# Fitting a nanobody to YhbY

The site on YhbY, an RNA-binding ribosome assembly protein from Eubacteriales, combines helices and loops in which greasy side chains lie beside charges and polar backbone. A binder has to cover the greasy parts without leaving buried polar groups short of partners. The structures and binding changes described here all come from computation, not experiment.

Target: MAINGNQRAYLRAEANSLDSLLHIGKDDVNENIITELDNLLRTRELVKVTVLKTNTTPIKELANDLAEKTAADIVQVIGRKFVLYKFSEELAKKGKTIYNL

Starting nanobody: QVQLQESGGGLEQPGGSLRLSCATSGVPFSRSNMGWYRQAPGKQRELVATFLFMGRTVYADFVEGRFTISRDNAKNTVYLQMNGLRPEDTAVYYCHARTRIIATGEVLDYWGQGTQVTVSS

This is the structural model for those sequences.
């Protein structure tokens, strides 16, 4: 389910205090990065990613590519960072969602 | 001080209906996930349904479309409409609130005292 504007605004506020949990270097996106991002989204829901200067792919293209491959929503793209959100059914079924969505 | 007060439990026949209510005070209701858990004798407390504050609802698989969670923000009250009741639904039902504090990242869980639902066989 895609997030709406109110949900995105809420998530942007939450993301302000996040540290990056994933850094993407000079190599293109690979299965290891996708698997790690899937795991982070499943357990953290909201994940900030930093793209190191050694990666020449436009940041928005990387964000779109990873969002599609993980079925996540893009919350924010600023500078060389982007934030993804994915609803975690695992956490939700336990009543333990982290963010109020 | 936070209070969650359940009501609406009772004795019903199989196939019958009950509507549980949970009136809250001291909860930032419009920014909290509100839900219902249940605990049958000898079993662990389990999620029944939750209403996430931005509108998503989540139901346990065993609900099978029989229960509907709803909320009234003006009354700070969450409801569970229970239809098609079965003896297996017999349990104490607890109201639950989950709030995340943006400034600190702290997650707070609040529980009601529970209301008994009994479905005769």
């Amino acid at each position: 389910m895609a997030i709406n504007g109110n949900q995105r605004a809420y998530l942007r506020a939450e993301a302000n205090s996040l540290d990056s949990l994933l850094h993407i270097g000079k190599d293109d996106v690979n299965e290891n990065i996708i698997t790690e991002l899937d795991n982070l989204l499943r357990t953290r829901e909201l994940v900030k990613v930093t793209v190191l200067k050694t990666n020449t792919t436009p940041i928005k293209e990387l964000a779109n590519d990873l969002a599609e491959k993980t079925a996540a929503d893009i919350v924010q793209v600023i500078g060389r960072k982007f934030v993804l959100y994915k609803f975690s059914e695992e956490l939700a079924k336990k009543g333990k969602t982290i963010y109020n969505l | 001080q936070v209070q969650l007060q359940e009501s609406g439990g009772g004795l019903e026949q199989p196939g019958g209906s009950l509507r549980l209510s949970c009136a809250t005070s001291g909860v930032p209701f419009s920014r909290s996930n509100m839900g219902w858990y249940r605990q049958a004798p000898g079993k662990q407390r389990e999620l029944v349904a939750t209403f996430l504050f931005m509108g998503r609802t989540v139901y346990a698989d065993f609900v099978e479309g029989r229960f509907t969670i709803s909320r009234d923000n003006a009354k700070n009250t969450v409801y569970l409409q229970m239809n098609g009741l079965r003896p297996e639904d017999t349990a104490v039902y607890y109201c639950h609130a989950r709030t995340r504090i943006i400034a600190t990242g702290e997650v707070l869980d609040y529980w009601g005292q529970g209301t008994q639902v009994t479905v005769s066989s």

Numbering runs sequentially along each chain, without an antibody scheme. Mutated residues belong to the nanobody, and the residues they contact belong to YhbY. Each mutant is compared with the parent, the best design so far, which stays unless replaced.

## Methionine 54 to tyrosine, arginine 100 to tyrosine

In CDR2, Met54 lies against target Asn6, Gln7 and Leu101. In CDR3, Arg100 forms a salt bridge with Glu14 and touches Ile98 and Tyr99. How do two tyrosines fare?

Prediction: The mutant ranks lower, with no reliable pose. Tyrosine cannot keep the salt bridge, though either mutation could be responsible.

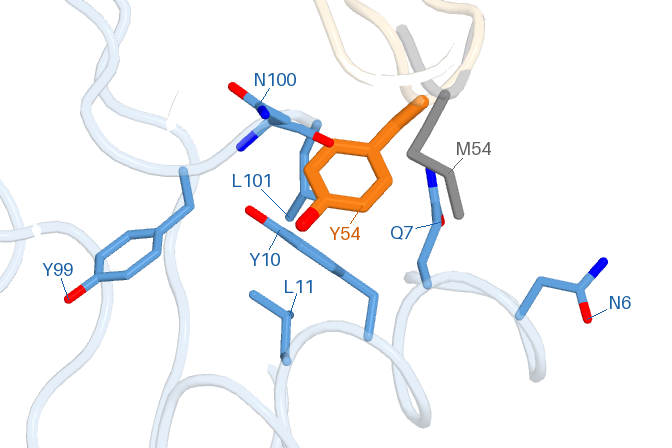
Methionine 54 to tyrosine on the parent's pose near Asn6, Gln7 and Leu101, with the old side chain gray, the new orange and target residues blue. The close-ups each come from a single predicted structure, whose polar contacts are dashed; some don't hold up in repeat predictions, and the text doesn't count them.

## Arginine 56 to glycine, arginine 100 to lysine

CDR2's Arg56 touches target Met1 and Phe87, while Arg100 pairs with Glu14. What follows from replacing both?

Prediction: Binding is predicted to weaken, and the placement is uncertain. Lysine keeps the charge but has less reach, and glycine removes a side chain, so both are suspects.

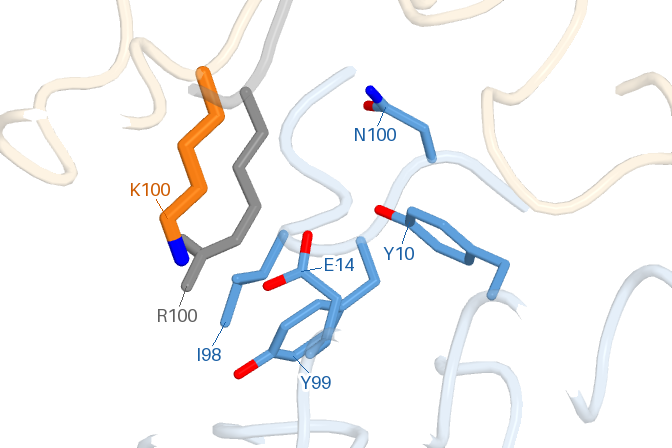
Arginine 100 to lysine on the parent's pose, near Glu14, Ile98 and Tyr99.

## Phenylalanine 53 to tyrosine, tyrosine 59 to arginine

Within CDR2, Phe53 rests on target Tyr10 and Asn100, and Tyr59 grazes Lys93. Do a new hydroxyl and a new charge help?

Prediction: This pair ranks lower and yields no dependable complex. Arginine might repel Lys93, but its effect is not isolated.

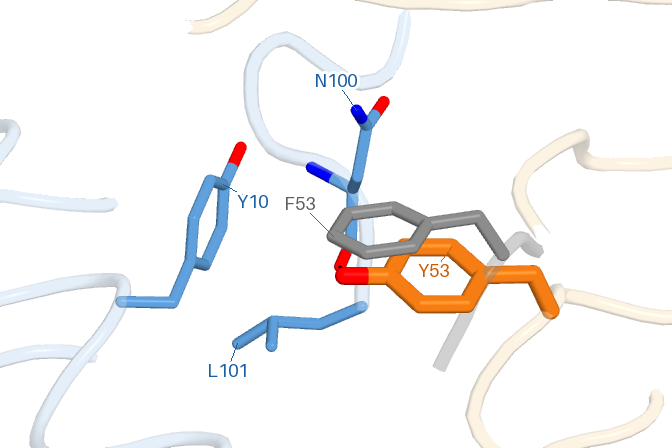
Phenylalanine 53 to tyrosine near Tyr10 and Asn100.

## Asparagine 33 to leucine, leucine 52 to valine

CDR1's Asn33 hydrogen-bonds to target Thr97, and CDR2's Leu52 contacts Phe87 and Leu101. How does this aliphatic pair compare?

Prediction: The mutations are predicted to impair binding, leaving the pose unresolved. Leucine cannot supply that hydrogen bond, and valine may fall short of the hydrophobic patch.

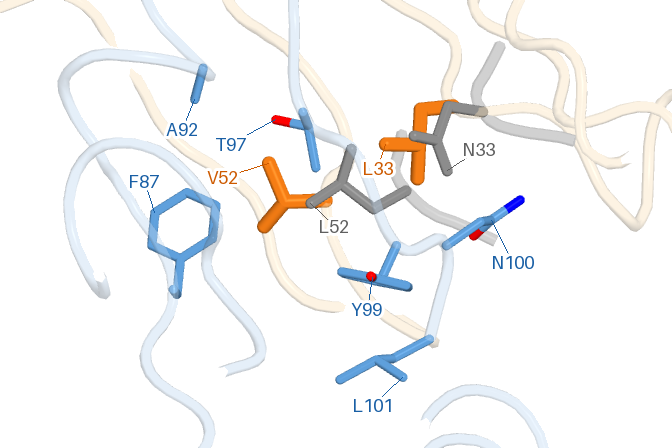
Asparagine 33 to leucine and leucine 52 to valine near Phe87, Thr97 and Leu101.

## Threonine 50 to isoleucine, phenylalanine 53 to asparagine

CDR2's Thr50 only brushes target Ala92, while Phe53 meets Tyr10 and Asn100. What does this exchange of polarity do?

Prediction: The ranking is essentially unchanged, and the parent stays. Ile50 skims Thr97, and Asn53 touches only Asn100. Nanobody Arg100 gains a backbone hydrogen bond with target Asn100, perhaps offsetting two lost contacts: nanobody Val58 with Ala92, and the salt bridge from nanobody Asp61 to Lys93.

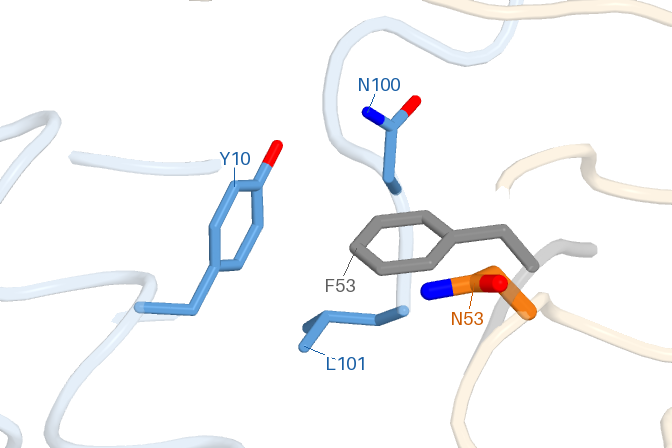
Phenylalanine 53 to asparagine near Tyr10 and Asn100.

## Leucine 52 to tyrosine, arginine 98 to lysine

Leu52 contacts target Phe87 and Leu101. CDR3's Arg98 touches Lys96 and hydrogen-bonds to Thr97's backbone. What happens when both change?

Prediction: The mutant ranks higher and becomes the parent. Tyr52 keeps both hydrophobic contacts and adds packing and a hydrogen bond with Thr97, a plausible source of the gain. Lys98 retains the backbone bond. Nanobody Asn33 trades its Thr97 bond for contact with Asn100, and Arg56 leaves Met1.

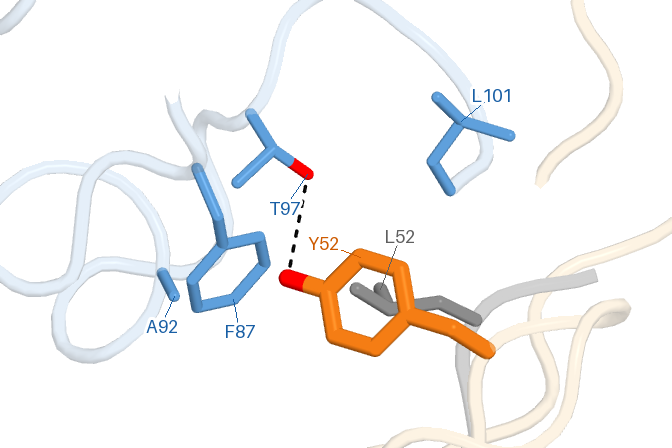
Leucine 52 to tyrosine near Phe87, Thr97 and Leu101.

## Tyrosine 52 to leucine

Tyr52 spans target Phe87, Thr97 and Leu101. What if it reverts while Lys98 stays?

Prediction: Reverting is predicted to weaken binding. Leucine holds only Leu101, suggesting that tyrosine's reach and hydrogen bond matter in their own right.

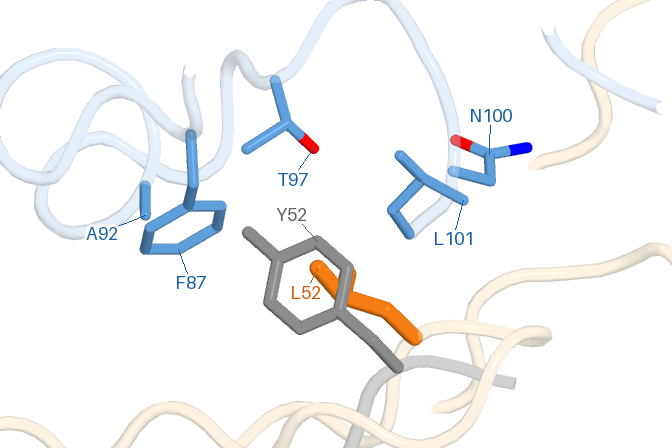
Tyrosine 52 to leucine near Phe87, Thr97 and Leu101.

## Tyrosine 52 to arginine

Arginine is also long and donates hydrogen bonds. Can it take over Tyr52's contacts with target Phe87, Thr97 and Leu101?

Prediction: It ranks far lower, without a trustworthy pose. A charge probably sits poorly between the two hydrophobic residues.

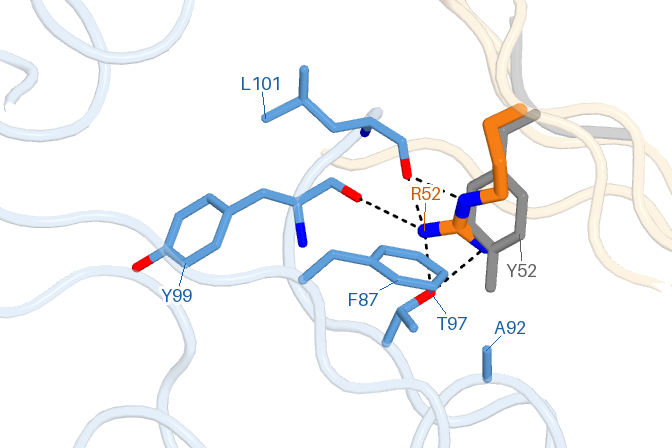
Tyrosine 52 to arginine near Phe87, Thr97 and Leu101.

## Phenylalanine 53 to asparagine, lysine 98 to glycine

Phe53 now leans on target Asn100, and Lys98 bonds to Thr97's backbone. How do smaller residues perform?

Prediction: Binding is predicted to weaken greatly, and no clear pose emerges. Asn53 appears earlier in a neutral pair, so suspicion falls on Gly98, although the backgrounds differ.

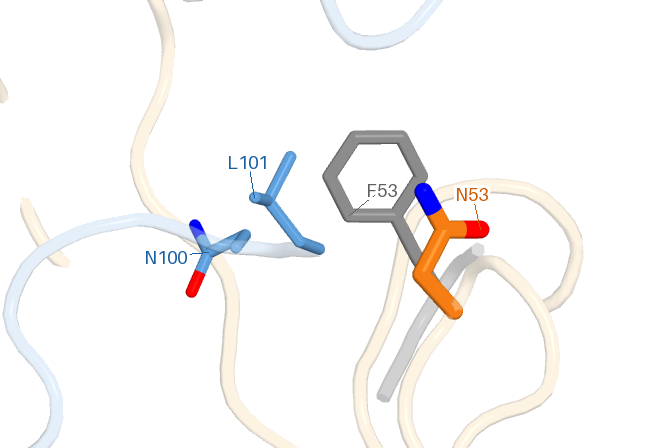
Phenylalanine 53 to asparagine near Asn100 and Leu101.

## Arginine 56 to glycine

Arg56 lies against target Phe87. What does removing just this side chain do?

Prediction: The mutant ranks much lower and cannot be placed reliably. Arginine may cover the ring, or glycine may loosen CDR2; one lost contact hardly explains so large a drop.

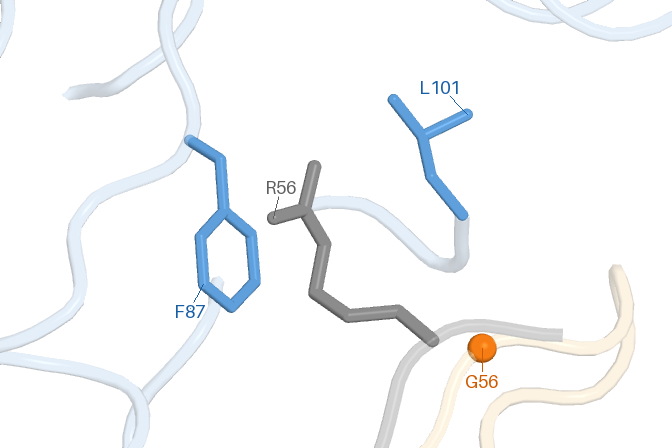
Arginine 56 to glycine near Phe87 and Leu101.

## Arginine 31 to glutamine, methionine 54 to phenylalanine

CDR1's Arg31 grazes target Asn100, and Met54 meets Asn6, Gln7 and Leu101. What comes of dropping a charge and adding a ring?

Prediction: Together they are predicted to improve binding, making this the parent. Gln31 remains peripheral. Phe54 keeps methionine's partners and adds Tyr10, so it is the likelier contributor.

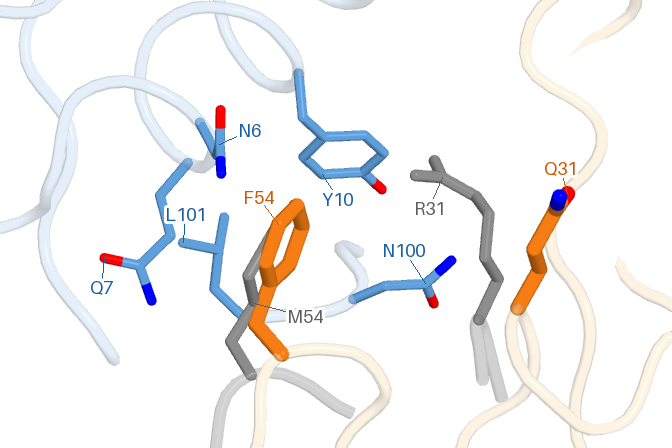
Arginine 31 to glutamine and methionine 54 to phenylalanine near Gln7, Tyr10 and Asn100.

## Phenylalanine 54 to leucine

Phe54 contacts target Asn6, Gln7, Tyr10 and Leu101. How does a nonaromatic hydrophobe compare?

Prediction: Leucine ranks lower. It loses Asn6 while keeping the others, suggesting that the broader ring fills this space better.

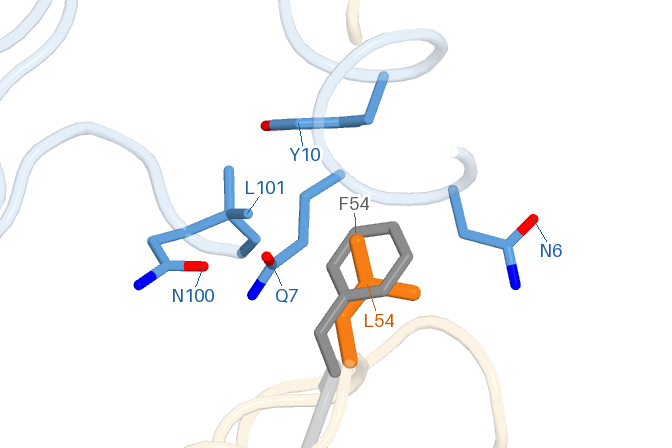
Phenylalanine 54 to leucine near Asn6, Tyr10 and Leu101.

## Asparagine 33 to aspartate, phenylalanine 54 to tyrosine

Asn33 now hydrogen-bonds to target Asn100, and Phe54 sits among Asn6, Gln7, Tyr10 and Leu101. What do more polar relatives offer?

Prediction: They are predicted to impair binding severely, with the pose in doubt. Aspartate loses a hydrogen-bond donor and tyrosine's hydroxyl may crowd the site; the effects cannot be separated.

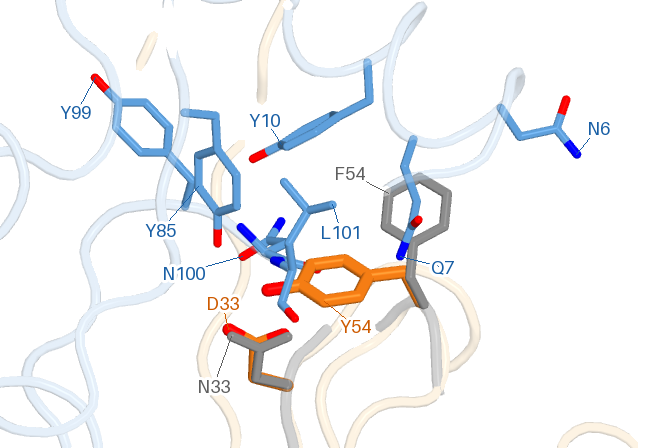
Asparagine 33 to aspartate and phenylalanine 54 to tyrosine on the parent's pose, near Tyr10 and Asn100.

## Asparagine 33 to serine, lysine 98 to valine

Asn33 bonds to target Asn100, and Lys98 to Thr97's backbone. What is the effect of shortening both?

Prediction: The ranking falls far lower, and the complex is ill defined. Valine's side chain cannot hydrogen-bond, and serine may not reach its partner.

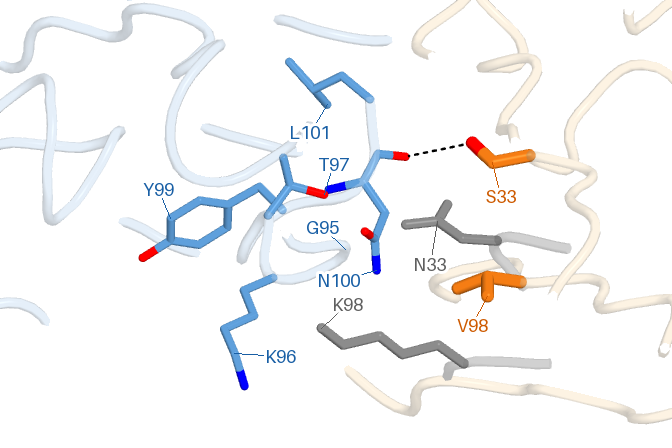
Asparagine 33 to serine and lysine 98 to valine near Thr97 and Asn100.

## Asparagine 33 to phenylalanine, arginine 56 to isoleucine

Asn33 engages target Asn100. Arg56 covers Phe87 and now also bonds to Leu101's backbone. Do hydrophobic replacements suit them?

Prediction: These are predicted to weaken binding sharply, and no convincing pose results. Neither new side chain can hydrogen-bond, which may explain the loss.

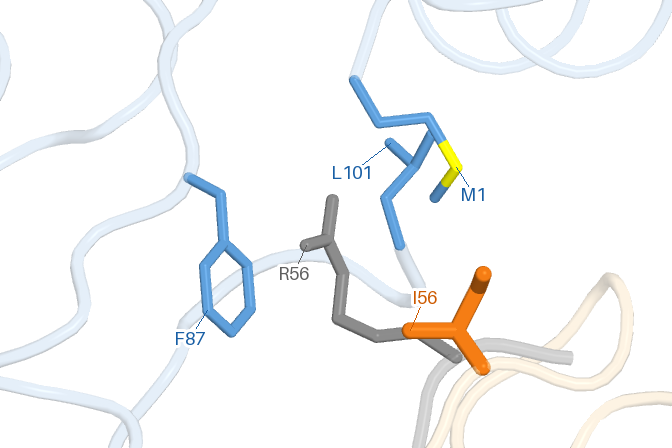
Arginine 56 to isoleucine on the parent's pose, near Phe87 and Leu101.

## Tyrosine 52 to leucine, phenylalanine 54 to leucine

Both rings touch target Leu101, with Tyr52 extending to Phe87 and Thr97, and Phe54 to Asn6, Gln7 and Tyr10. How do two leucines compare?

Prediction: The double mutant ranks far lower. Leu52 loses Thr97, and Leu54 loses Asn6 and Tyr10. Nanobody Arg56 also gives up its Leu101 bond and Ile102 its Glu14 contact, suggesting that the rings steady the wider interface.

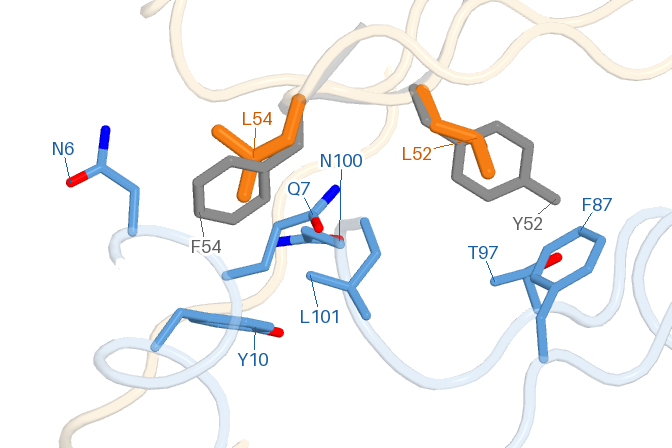
Tyrosine 52 and phenylalanine 54, each to leucine, near Tyr10, Phe87, Thr97 and Leu101.

## Phenylalanine 53 to valine

Phe53 rests on target Asn100. What does a small, branched side chain do here?

Prediction: Valine is predicted to strengthen binding greatly, and this mutant becomes the parent. Val53 still touches Asn100, and both Val53 and Phe54 now form backbone-to-backbone hydrogen bonds with it. Nanobody Tyr52 also reaches Asn100, and Asn33 bonds to Tyr99's backbone. Valine's compactness and preference for an extended backbone may together let the chains pair; the neutral result with Asn53 hints that smallness alone is insufficient.

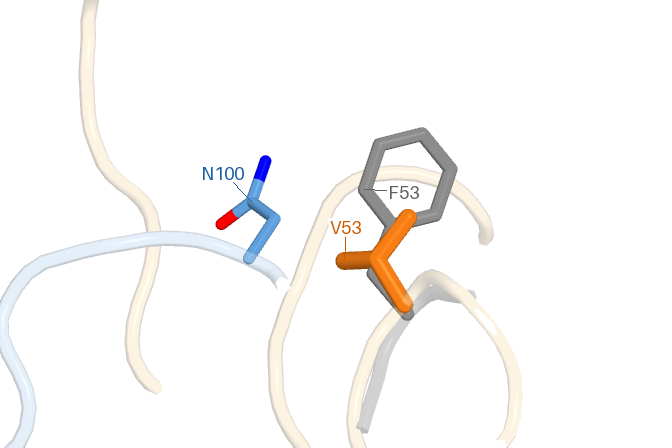
Phenylalanine 53 to valine beside Asn100.

## What YhbY wants from a binder

The Val53 mutant is the best design overall, carrying Gln31, Tyr52, Phe54 and Lys98 forward. It ranks far higher than the start, with a confidently modelled interface.

Final nanobody: QVQLQESGGGLEQPGGSLRLSCATSGVPFSQSNMGWYRQAPGKQRELVATFYVFGRTVYADFVEGRFTISRDNAKNTVYLQMNGLRPEDTAVYYCHAKTRIIATGEVLDYWGQGTQVTVSS

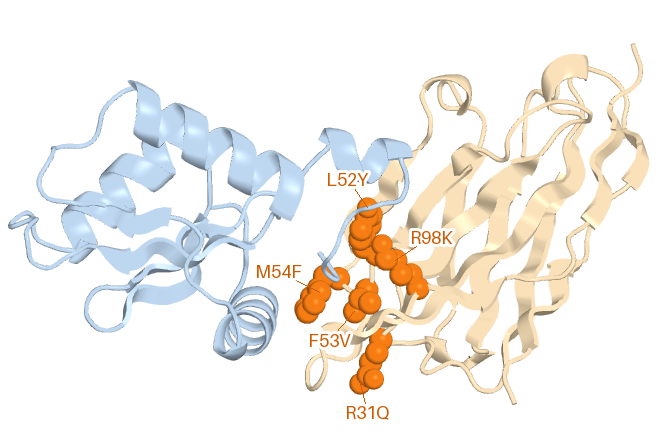
The final complex, with YhbY pale blue, the nanobody pale orange and side chains that differ from the start as orange spheres.

The predictions favor a CDR2 that grips YhbY's C-terminal stretch. Position 52 prefers tyrosine, covering target Phe87 and Leu101 while bonding to Thr97. Position 53 prefers compact valine, with the backbone paired to Asn100. Position 54 prefers phenylalanine against Asn6, Gln7, Tyr10 and Leu101, and position 56 suits arginine beside Phe87.

Around this core, the model retains hydrogen bonds from nanobody Asn33 and Lys98 to the target backbone, salt bridges from Arg100 to Glu14 and Asp61 to Lys93, and Ile102 against the helix bearing Tyr10. None of these is tested alone.

The predictions argue against leucine at 52 or 54, arginine at 52 and glycine at 56. Tyrosine at 54, replacements at 33 or 100, and glycine or valine at 98 also look unfavorable, though that evidence comes only from paired mutations.